# Side-chain replacements in a nanobody directed at a TerB family protein

The target is a TerB family tellurite resistance protein from Burkholderiales, or possibly one domain of it.

Target sequence: MRKYPQNSPQSAARIIALTIVADGDLGQPELALLDELEVHAQLGLEREALHEVFDNFCADLLSGNRLVRSGDCPVDDYTLVELLDEIDAPALRRQVLDLCVRVAEADDHVADGESAVLVAAVAHWGLQHQMLRAVEAL

Starting nanobody, numbered sequentially along the chain: QVQLVESGGGLVQSGDSLRLSCTASGRGIRILEMGWYRQAPGKRRELVADILDPRNIFYADSVKGRFTISRDNTKDTVYLQMNSLKPEDTAVYYCNAIIIRDLEDYWGKGTQVTVSS

Predicted complex (target, then binder):
């Protein structure tokens, strides 16, 4: 798995892309959804740069035998931790979760993989109580 | 529409045990996290325990070692096993769930737990 700079837009983009690559499928419909939601703009990337990140990510997953055909998550635990560890800035972590939810909401495919990625991110980043506190503002 | 229904509350004596359960229902719901809160008369609602998954469980200090939370994802049900109950545990216990669709909290109507000395 290639490495990007800590808290880079490329690191964030890969996690968001993973939430739509449910069941281990990699393809152009997933890339088109990212374009439709303008994820590149949200992350401060050119559209072509996001596409390159997505293509490189798919190549890395395939060449590393990182895709898991069974279970809830499209990648193994080690791969998921590698991706999540590239983001430690709290504001970027929250932005990634919000975009993952937007992607999951817009995706017509019903898949357990989307929830597994969200659960893993919330658990690994320790955000479960912070989400609850945000609701308390009412 | 999401509904949470609690059961298992009641009146018990100090030292007794109770088991609460809560089932979430709704078309196509996927649950991120479930938990239990409680509210005694004249006090704020407080977090008792929550569970994201078996490796990610939280307990309030006042209940650690006495209460156990667990979750059955095939039934969208959360349980709270309450052992060594004390009068201080007397409260209405509320089920909570966070739904993946919107990351918002949903609440049950509550079940009364009363512990007499």
């Amino acid at each position: 798995m290639r490495k990007y700079p800590q808290n880079s837009p490329q690191s964030a983009a890969r996690i968001i892309a993973l939430t739509i690559v449910a069941d281990g499928d990699l393809g152009q419909p997933e890339l088109a959804l990212l374009d439709e939601l303008e994820v590149h703009a949200q992350l401060g990337l050119e559209r072509e740069a996001l596409h390159e990140v997505f293509d490189n990510f798919c190549a890395d997953l395939l060449s590393g035998n990182r895709l898991v055909r069974s279970g809830d998550c499209p990648v193994d635990d080690y791969t998921l931790v590698e991706l999540l560890d590239e983001i430690d800035a709290p504001a970027l972590r929250r932005q990634v979760l919000d975009l993952c939810v937007r992607v999951a909401e817009a995706d017509d495919h019903v898949a357990d993989g989307e929830s597994a990625v969200l659960v893993a991110a919330v658990a690994h980043w320790g955000l479960q109580h912070q989400m609850l506190r945000a609701v308390e503002a009412l | 529409q999401v509904q949470l229904v609690e059961s298992g509350g009641g009146l018990v004596q100090s030292g007794d045990s109770l088991r609460l359960s809560c089932t979430a229902s709704g078309r196509g719901i996927r649950i991120l996290e479930m938990g239990w809160y409680r509210q005694a008369p004249g006090k704020r609602r407080e977090l008792v325990a929550d569970i994201l998954d078996p490796r990610n469980i939280f307990y309030a200090d006042s209940v650690k070692g006495r209460f156990t939370i667990s979750r059955d994802n095939t039934k969208d049900t959360v349980y709270l096993q309450m052992n060594s109950l004390k009068p201080e545990d007397t409260a209405v216990y509320y089920c909570n769930a966070i739904i993946i669709r919107d990351l918002e909290d949903y609440w049950g109507k509550g079940t009364q737990v009363t512990v007499s000395s």

All structures and binding effects described here are model predictions, not experimental findings.

## Arg101→Leu

With Arg101→Leu in the nanobody's CDR3, the modelled complex seems more loosely bound. The replacement exchanges a long, positively charged side chain for a shorter hydrocarbon. Neither the starting design nor the variant adopts a reliable pose, so the loss cannot be traced to a contact. The starting design remains the current lead.

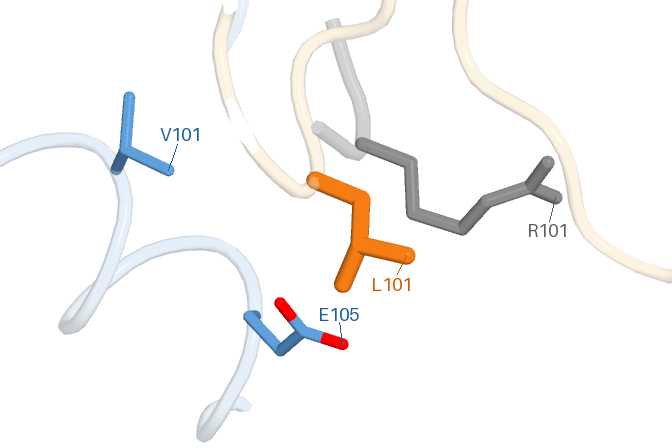
Nanobody Arg101→Leu near target Val101 and Glu105, with the old side chain in gray, the new one in orange and target residues in blue. The close-ups each come from a single predicted structure, whose polar contacts are dashed; the text counts only contacts that most of the models share.

## Leu32→Tyr/Arg101→Gln

The predicted outcome of Leu32→Tyr/Arg101→Gln is a loss of binding to the target. CDR1 receives a bulky phenol at position 32, while CDR3 keeps a polar group at position 101 but gives up its charge. The binding geometry is again uncertain, and the two effects cannot be separated. Neither replacement is kept.

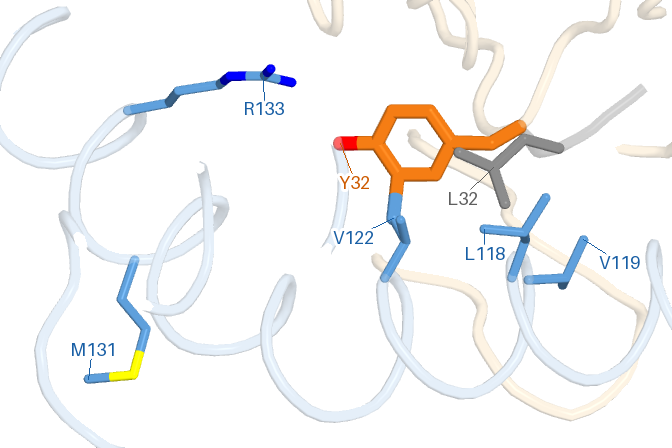
Nanobody Leu32→Tyr with target Leu118, Val119, Val122, Met131 and Arg133.

## Leu52→Tyr

Leu52→Tyr, in CDR2, is predicted to destabilize the complex with the target. Tyrosine offers more surface than leucine, but its rigid ring needs more room. Without a dependable pose for either design, there is no structural explanation to give, and Leu52 stays.

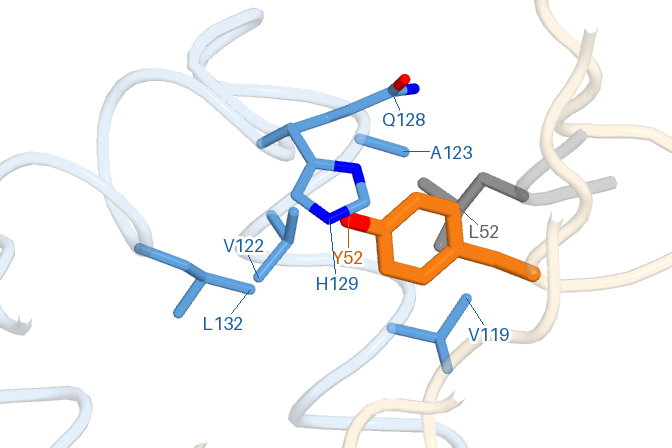
Nanobody Leu52→Tyr with target Val119, Val122, Ala123, Gln128, His129 and Leu132.

## Arg101→Tyr

Per the model, binding after Arg101→Tyr moves downward relative to the current lead, and the pose remains unresolved. Aliphatic, amide and aromatic side chains have now all fared worse at this CDR3 position, the amide as part of a pair. The charge or reach of arginine may be useful here, and it is retained.

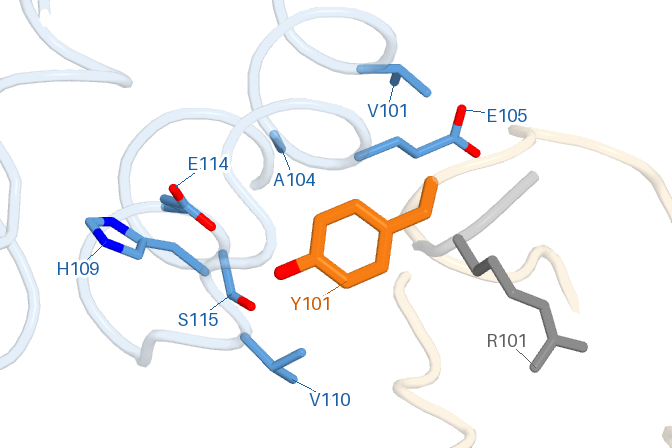
Nanobody Arg101→Tyr with target residues including Val101, Glu105, His109 and Glu114.

## Glu33→Ile

With Glu33→Ile in CDR1, the predicted complex seems more tightly bound. A defined pose emerges, in which Ile33 rests against Gln128, Met131 and Leu132 on a helical stretch of the target.

Methionine and leucine are natural partners for a branched hydrocarbon, so the gain plausibly comes from covering this nonpolar patch. What glutamate does in the same place is unknown, since the starting pose is unreliable. The variant becomes the current lead.

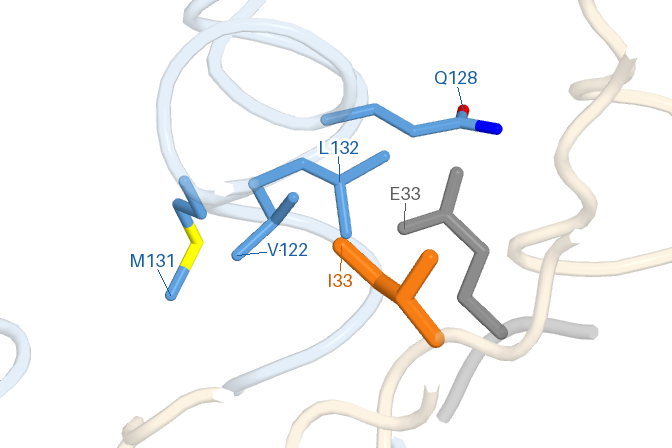
Nanobody Glu33→Ile with target Val122, Gln128, Met131 and Leu132.

## Ile33→Asp/Glu104→Arg

The outcome of Ile33→Asp/Glu104→Arg is a computed gain in binding to the target. Position 33 gives up its packing on target Gln128, Met131 and Leu132 and instead forms a salt bridge with Arg133. Position 104, in CDR3, has no persistent contact with the target before or after.

The surrounding interface rearranges. Framework Tyr37 moves from target Leu132 to Arg133, with which it both packs and forms a hydrogen bond, and nanobody Leu32 gains contact with target Val122. Nanobody Arg30 loses a salt bridge to target Glu114, and nanobody Asp50 loses a hydrogen bond to target Gln128.

Pairing the short carboxylate with Arg133 is an attractive explanation. However, the charge reversal at 104 could also help at a distance, since the target is acidic overall, so neither replacement can take sole credit. Both enter the current lead.

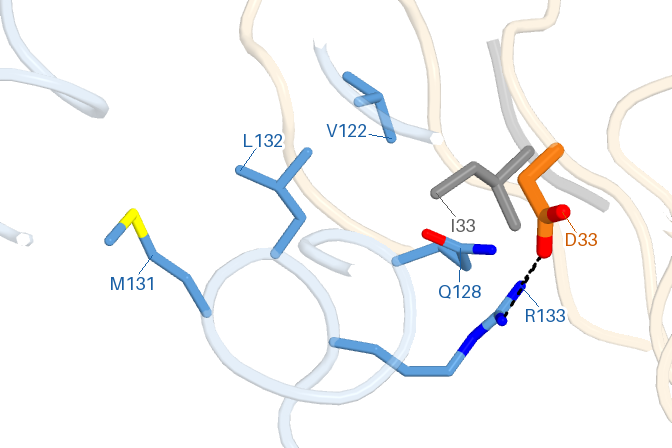
Nanobody Ile33→Asp with target Val122, Gln128, Met131, Leu132 and Arg133.

## Ile98→Tyr/Leu103→Tyr

Ile98→Tyr/Leu103→Tyr strongly destabilizes the modelled complex, leaving no well-defined pose. In the current lead, both of these CDR3 residues lie against the target: Ile98 on Gln128, Leu132 and Arg133, and Leu103 on Leu97 and Val101.

Aliphatic side chains can fit closely against such helical surfaces. Two larger, hydroxyl-bearing rings probably disturb that fit, although either one might account for most of the damage. The pair is discarded.

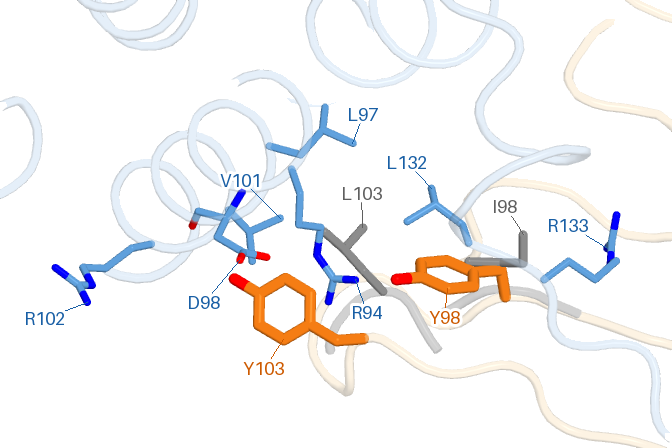
Nanobody Ile98→Tyr/Leu103→Tyr, laid onto the earlier design's pose, with target residues including Leu97, Val101, Leu132 and Arg133.

## Leu32→Phe/Asp102→Arg

After Leu32→Phe/Asp102→Arg, predicted binding falls far below that of the current lead, and the model no longer settles on a pose. Leu32 ordinarily sits on a hydrophobic patch formed by target Leu118, Val119 and Val122, whereas Asp102 in CDR3 only grazes target Arg94.

Phenylalanine preserves hydrophobicity but changes shape, and the earlier variant with tyrosine at 32 also lost ground. A ring may therefore fit poorly here. Equally, Arg102 could bring a positive charge too near target Arg94. The current lead is unchanged.

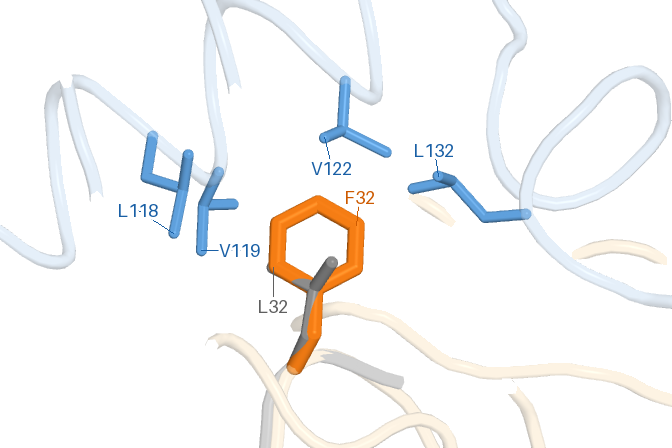
Nanobody Leu32→Phe, laid onto the earlier design's pose, with target Leu118, Val119, Val122 and Leu132.

## Arg30→Lys/Asp33→Ser

With Arg30→Lys/Asp33→Ser, the complex seems far more loosely bound in the prediction, and its geometry becomes uncertain. Both CDR1 residues form salt bridges in the current lead, Arg30 with target Glu105 and Asp33 with target Arg133.

Lysine keeps the positive charge but lacks arginine's broad array of hydrogen-bond donors, and serine has no charge at all. Disturbing both ion pairs at once may explain the size of the loss. Arg30 and Asp33 are kept.

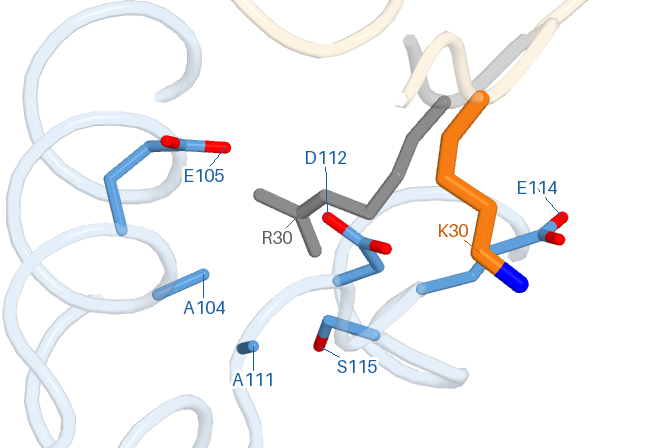
Nanobody Arg30→Lys with target residues including Glu105, Ala111, Glu114 and Ser115.

## Asp33→Tyr/Asp50→Gln

The expected outcome of Asp33→Tyr/Asp50→Gln is a large loss of binding, with no trustworthy pose. In the current lead, both aspartates form salt bridges with target Arg133. Asp50, in CDR2, also lies against target His129 and forms a hydrogen bond with it.

The variant removes both negative charges and puts a larger side chain at each position. Lost charge pairing and crowding are both reasonable explanations, and this comparison cannot distinguish them. It is not carried forward.

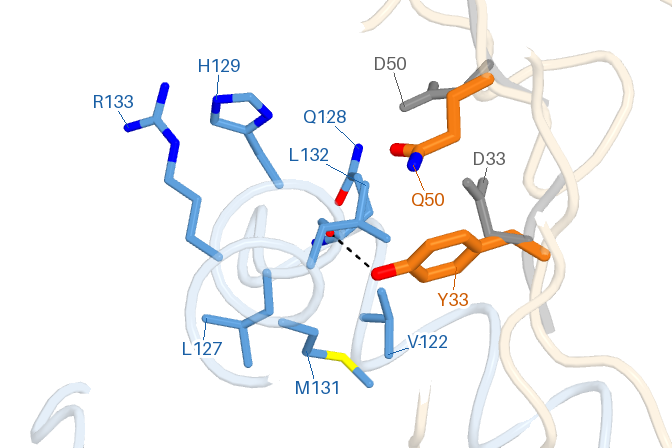
Nanobody Asp33→Tyr/Asp50→Gln with target residues including Gln128, His129, Leu132 and Arg133.

## Leu52→Ile/Asp53→Ser

Leu52→Ile/Asp53→Ser is predicted to destabilize the complex severely, again leaving the pose undefined. Of these CDR2 neighbors, Leu52 makes the substantial contact, against target Val122, Ala123 and Gln128. Asp53 merely brushes target Val119.

Isoleucine matches leucine in size but branches closer to the backbone. Together with the earlier result for tyrosine, this suggests a site sensitive to shape, though Ser53 could also alter the loop's conformation. Both replacements are dropped.

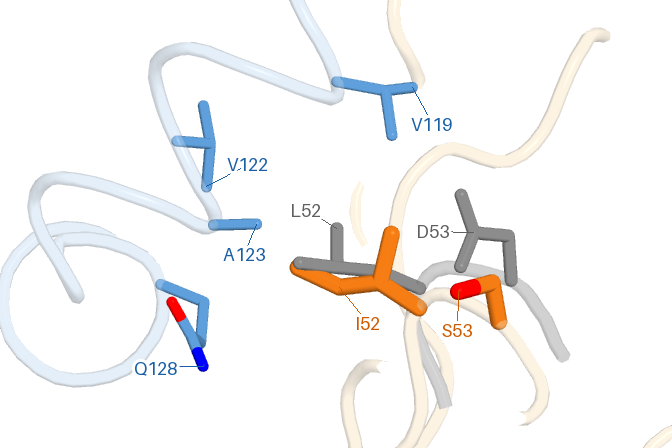
Nanobody Leu52→Ile/Asp53→Ser with target Val119, Val122, Ala123 and Gln128.

## Gly28→Asn/Asp33→Leu

Per the model, Gly28→Asn/Asp33→Leu moves binding downward from the current lead. Leu33 packs on target Gln128 in place of the salt bridge to Arg133, while position 28 in CDR1 makes no lasting contact in either design.

Nanobody Ile100 gains contact with target Ser115. Against that, Arg30 loses its bridge to target Glu105, Asn96 its packing on target Arg133, and Ile98 its packing on target Gln128. The new nonpolar contacts apparently do not repay these losses, although replacing a flexible glycine may carry its own cost. The current lead stands.

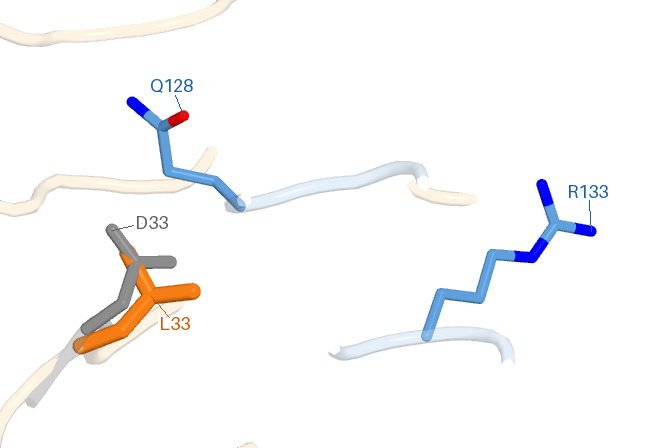
Nanobody Asp33→Leu with target Gln128 and Arg133.

## Asn96→Val/Asp105→Ser

With Asn96→Val/Asp105→Ser in CDR3, the modelled complex seems more tightly bound. Beforehand, both residues lie against target Arg133, with Asn96 hydrogen-bonded to it and Asp105 hydrogen-bonded to the backbone of target Ala134. Afterward, both pack on target Leu132, and Ser105 forms a hydrogen bond to that residue's backbone.

Other nanobody residues follow. Asp33 and Asp50 now contact Leu132, and framework Leu47 meets target His129. The Asp33 salt bridge and the Tyr37 hydrogen bond to Arg133 disappear, as does the contact of Leu32 with target Val122.

The interface thus recenters from an arginine to a leucine. Valine supplies a suitable nonpolar partner, and the small serine can approach the backbone without burying a charge. Enclosing Leu132 seems to outweigh the polar contacts surrendered, so the Asp33 salt bridge is evidently dispensable in this setting. The pair is carried forward as the current lead.

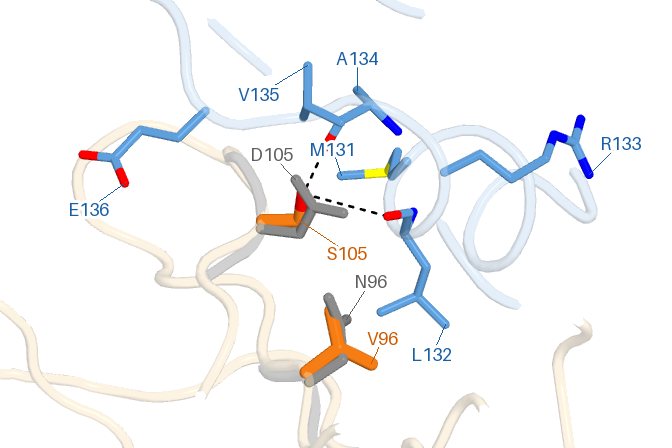
Nanobody Asn96→Val/Asp105→Ser with target residues including Met131, Leu132, Arg133 and Ala134.

## Asp33→Ile/Asp50→Asn

The outcome of Asp33→Ile/Asp50→Asn is a predicted loss of binding. Where Asp33 packs only on target Leu132, Ile33 also reaches Gln128 and Met131. Asn50 stays against Leu132, but its hydrogen bond goes to target Gln128 instead of His129.

Elsewhere, nanobody Leu52 gains contact with target Val119, and the backbone of nanobody Asn56 forms a hydrogen bond with Gln128. However, Arg55 in CDR2 loses a salt bridge to target Asp77, and Ser105 loses both its packing and its hydrogen bond at Leu132.

Isoleucine improves on glutamate at position 33 earlier, but here it competes with aspartate in a different interface and alongside a second replacement. Its wider local packing appears to come with a poorer fit elsewhere. Both aspartates stay.

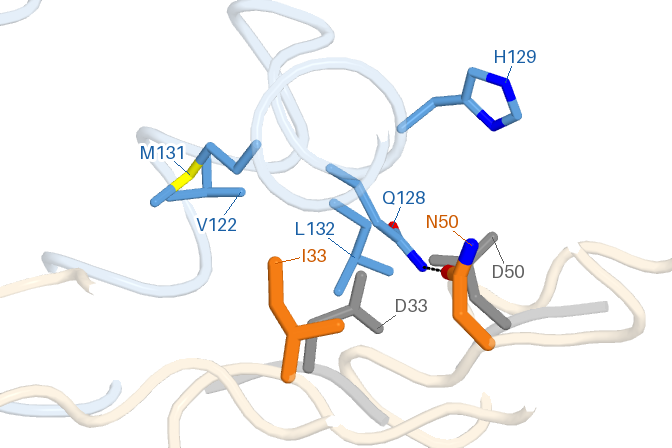
Nanobody Asp33→Ile/Asp50→Asn with target Val122, Gln128, His129, Met131 and Leu132.

## Ile100→Pro

Ile100→Pro, in CDR3, greatly destabilizes the computed complex. Ile100 packs on target Leu118, whereas proline contacts target Val101. Asp33 loses its packing on target Leu132, and Ser105 loses its hydrogen bond to the Leu132 backbone.

New contacts do form, including a salt bridge from Arg30 to target Glu114 and packing of Leu47 on Leu132 and Ile98 on Gln128, but they do not compensate. Proline has less reach than isoleucine and constrains the backbone, so it probably reshapes the loop as well as abandoning Leu118. Ile100 is retained.

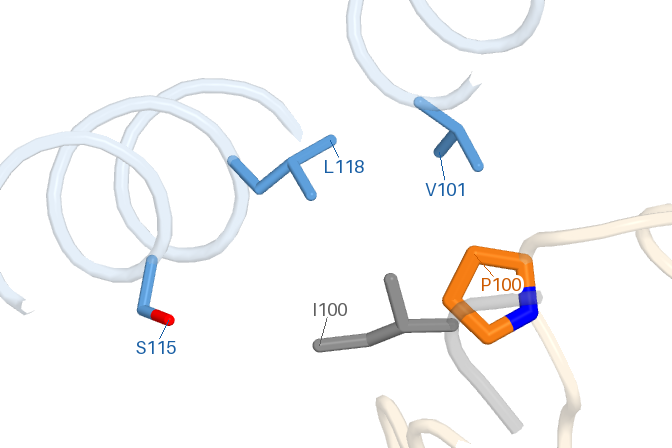
Nanobody Ile100→Pro with target Val101, Ser115 and Leu118.

## The resulting design and its interface

The best design overall carries Glu33→Asp/Asn96→Val/Glu104→Arg/Asp105→Ser. It is predicted to bind far better than the starting nanobody, and its interface is modelled with confidence.

Final sequence: QVQLVESGGGLVQSGDSLRLSCTASGRGIRILDMGWYRQAPGKRRELVADILDPRNIFYADSVKGRFTISRDNTKDTVYLQMNSLKPEDTAVYYCVAIIIRDLRSYWGKGTQVTVSS

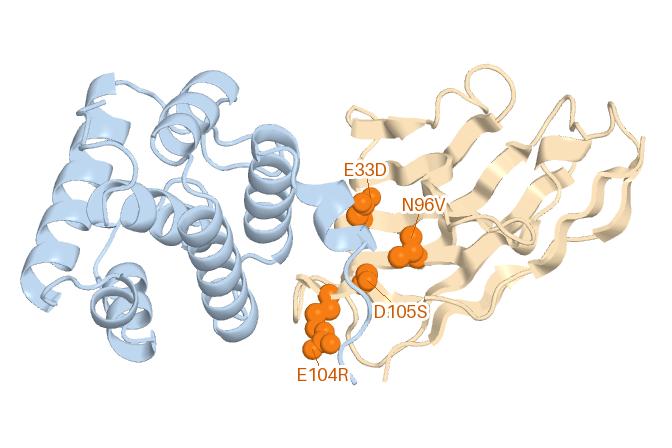
The whole final complex, with the target in pale blue, the nanobody in pale orange and the side chains that differ from the start as orange spheres.

The predictions favor a binder that encloses target Leu132. Nanobody Asp33, Tyr37, Asp50, Val96, Ile98 and Ser105 all pack on it, with a small nonpolar residue at 96 and a small hydrogen-bonding residue at 105 preferred as a pair. Next to it, target His129 is met by Leu47, Phe58 and a hydrogen bond from Asp50. Aspartate is the favored choice at both 33 and 50, though the evidence comes from paired replacements and neither forms a salt bridge in the final pose.

The neighboring helical surfaces call for aliphatic side chains of the proper shape. Nanobody Leu32 covers target Leu118 and Val119, Leu52 covers Val122 and Ala123, Ile100 meets Leu118, and Leu103 spans Leu97, Val101 and Met131. Arginines supply further contacts: Arg30 forms a hydrogen bond with target Ser115, Arg55 pairs with target Asp77, and Arg101 lies against target Glu105. Arg104 is retained without any steady contact.

Taken singly, the replacements that the predictions disfavor are proline at 100, tyrosine at 52, and leucine or tyrosine at 101. Paired replacements also argue against aromatic rings at 32, 98 and 103, and against removing the aspartates at 33 and 50. A locally attractive contact is best avoided if it loosens the hold on target Leu132.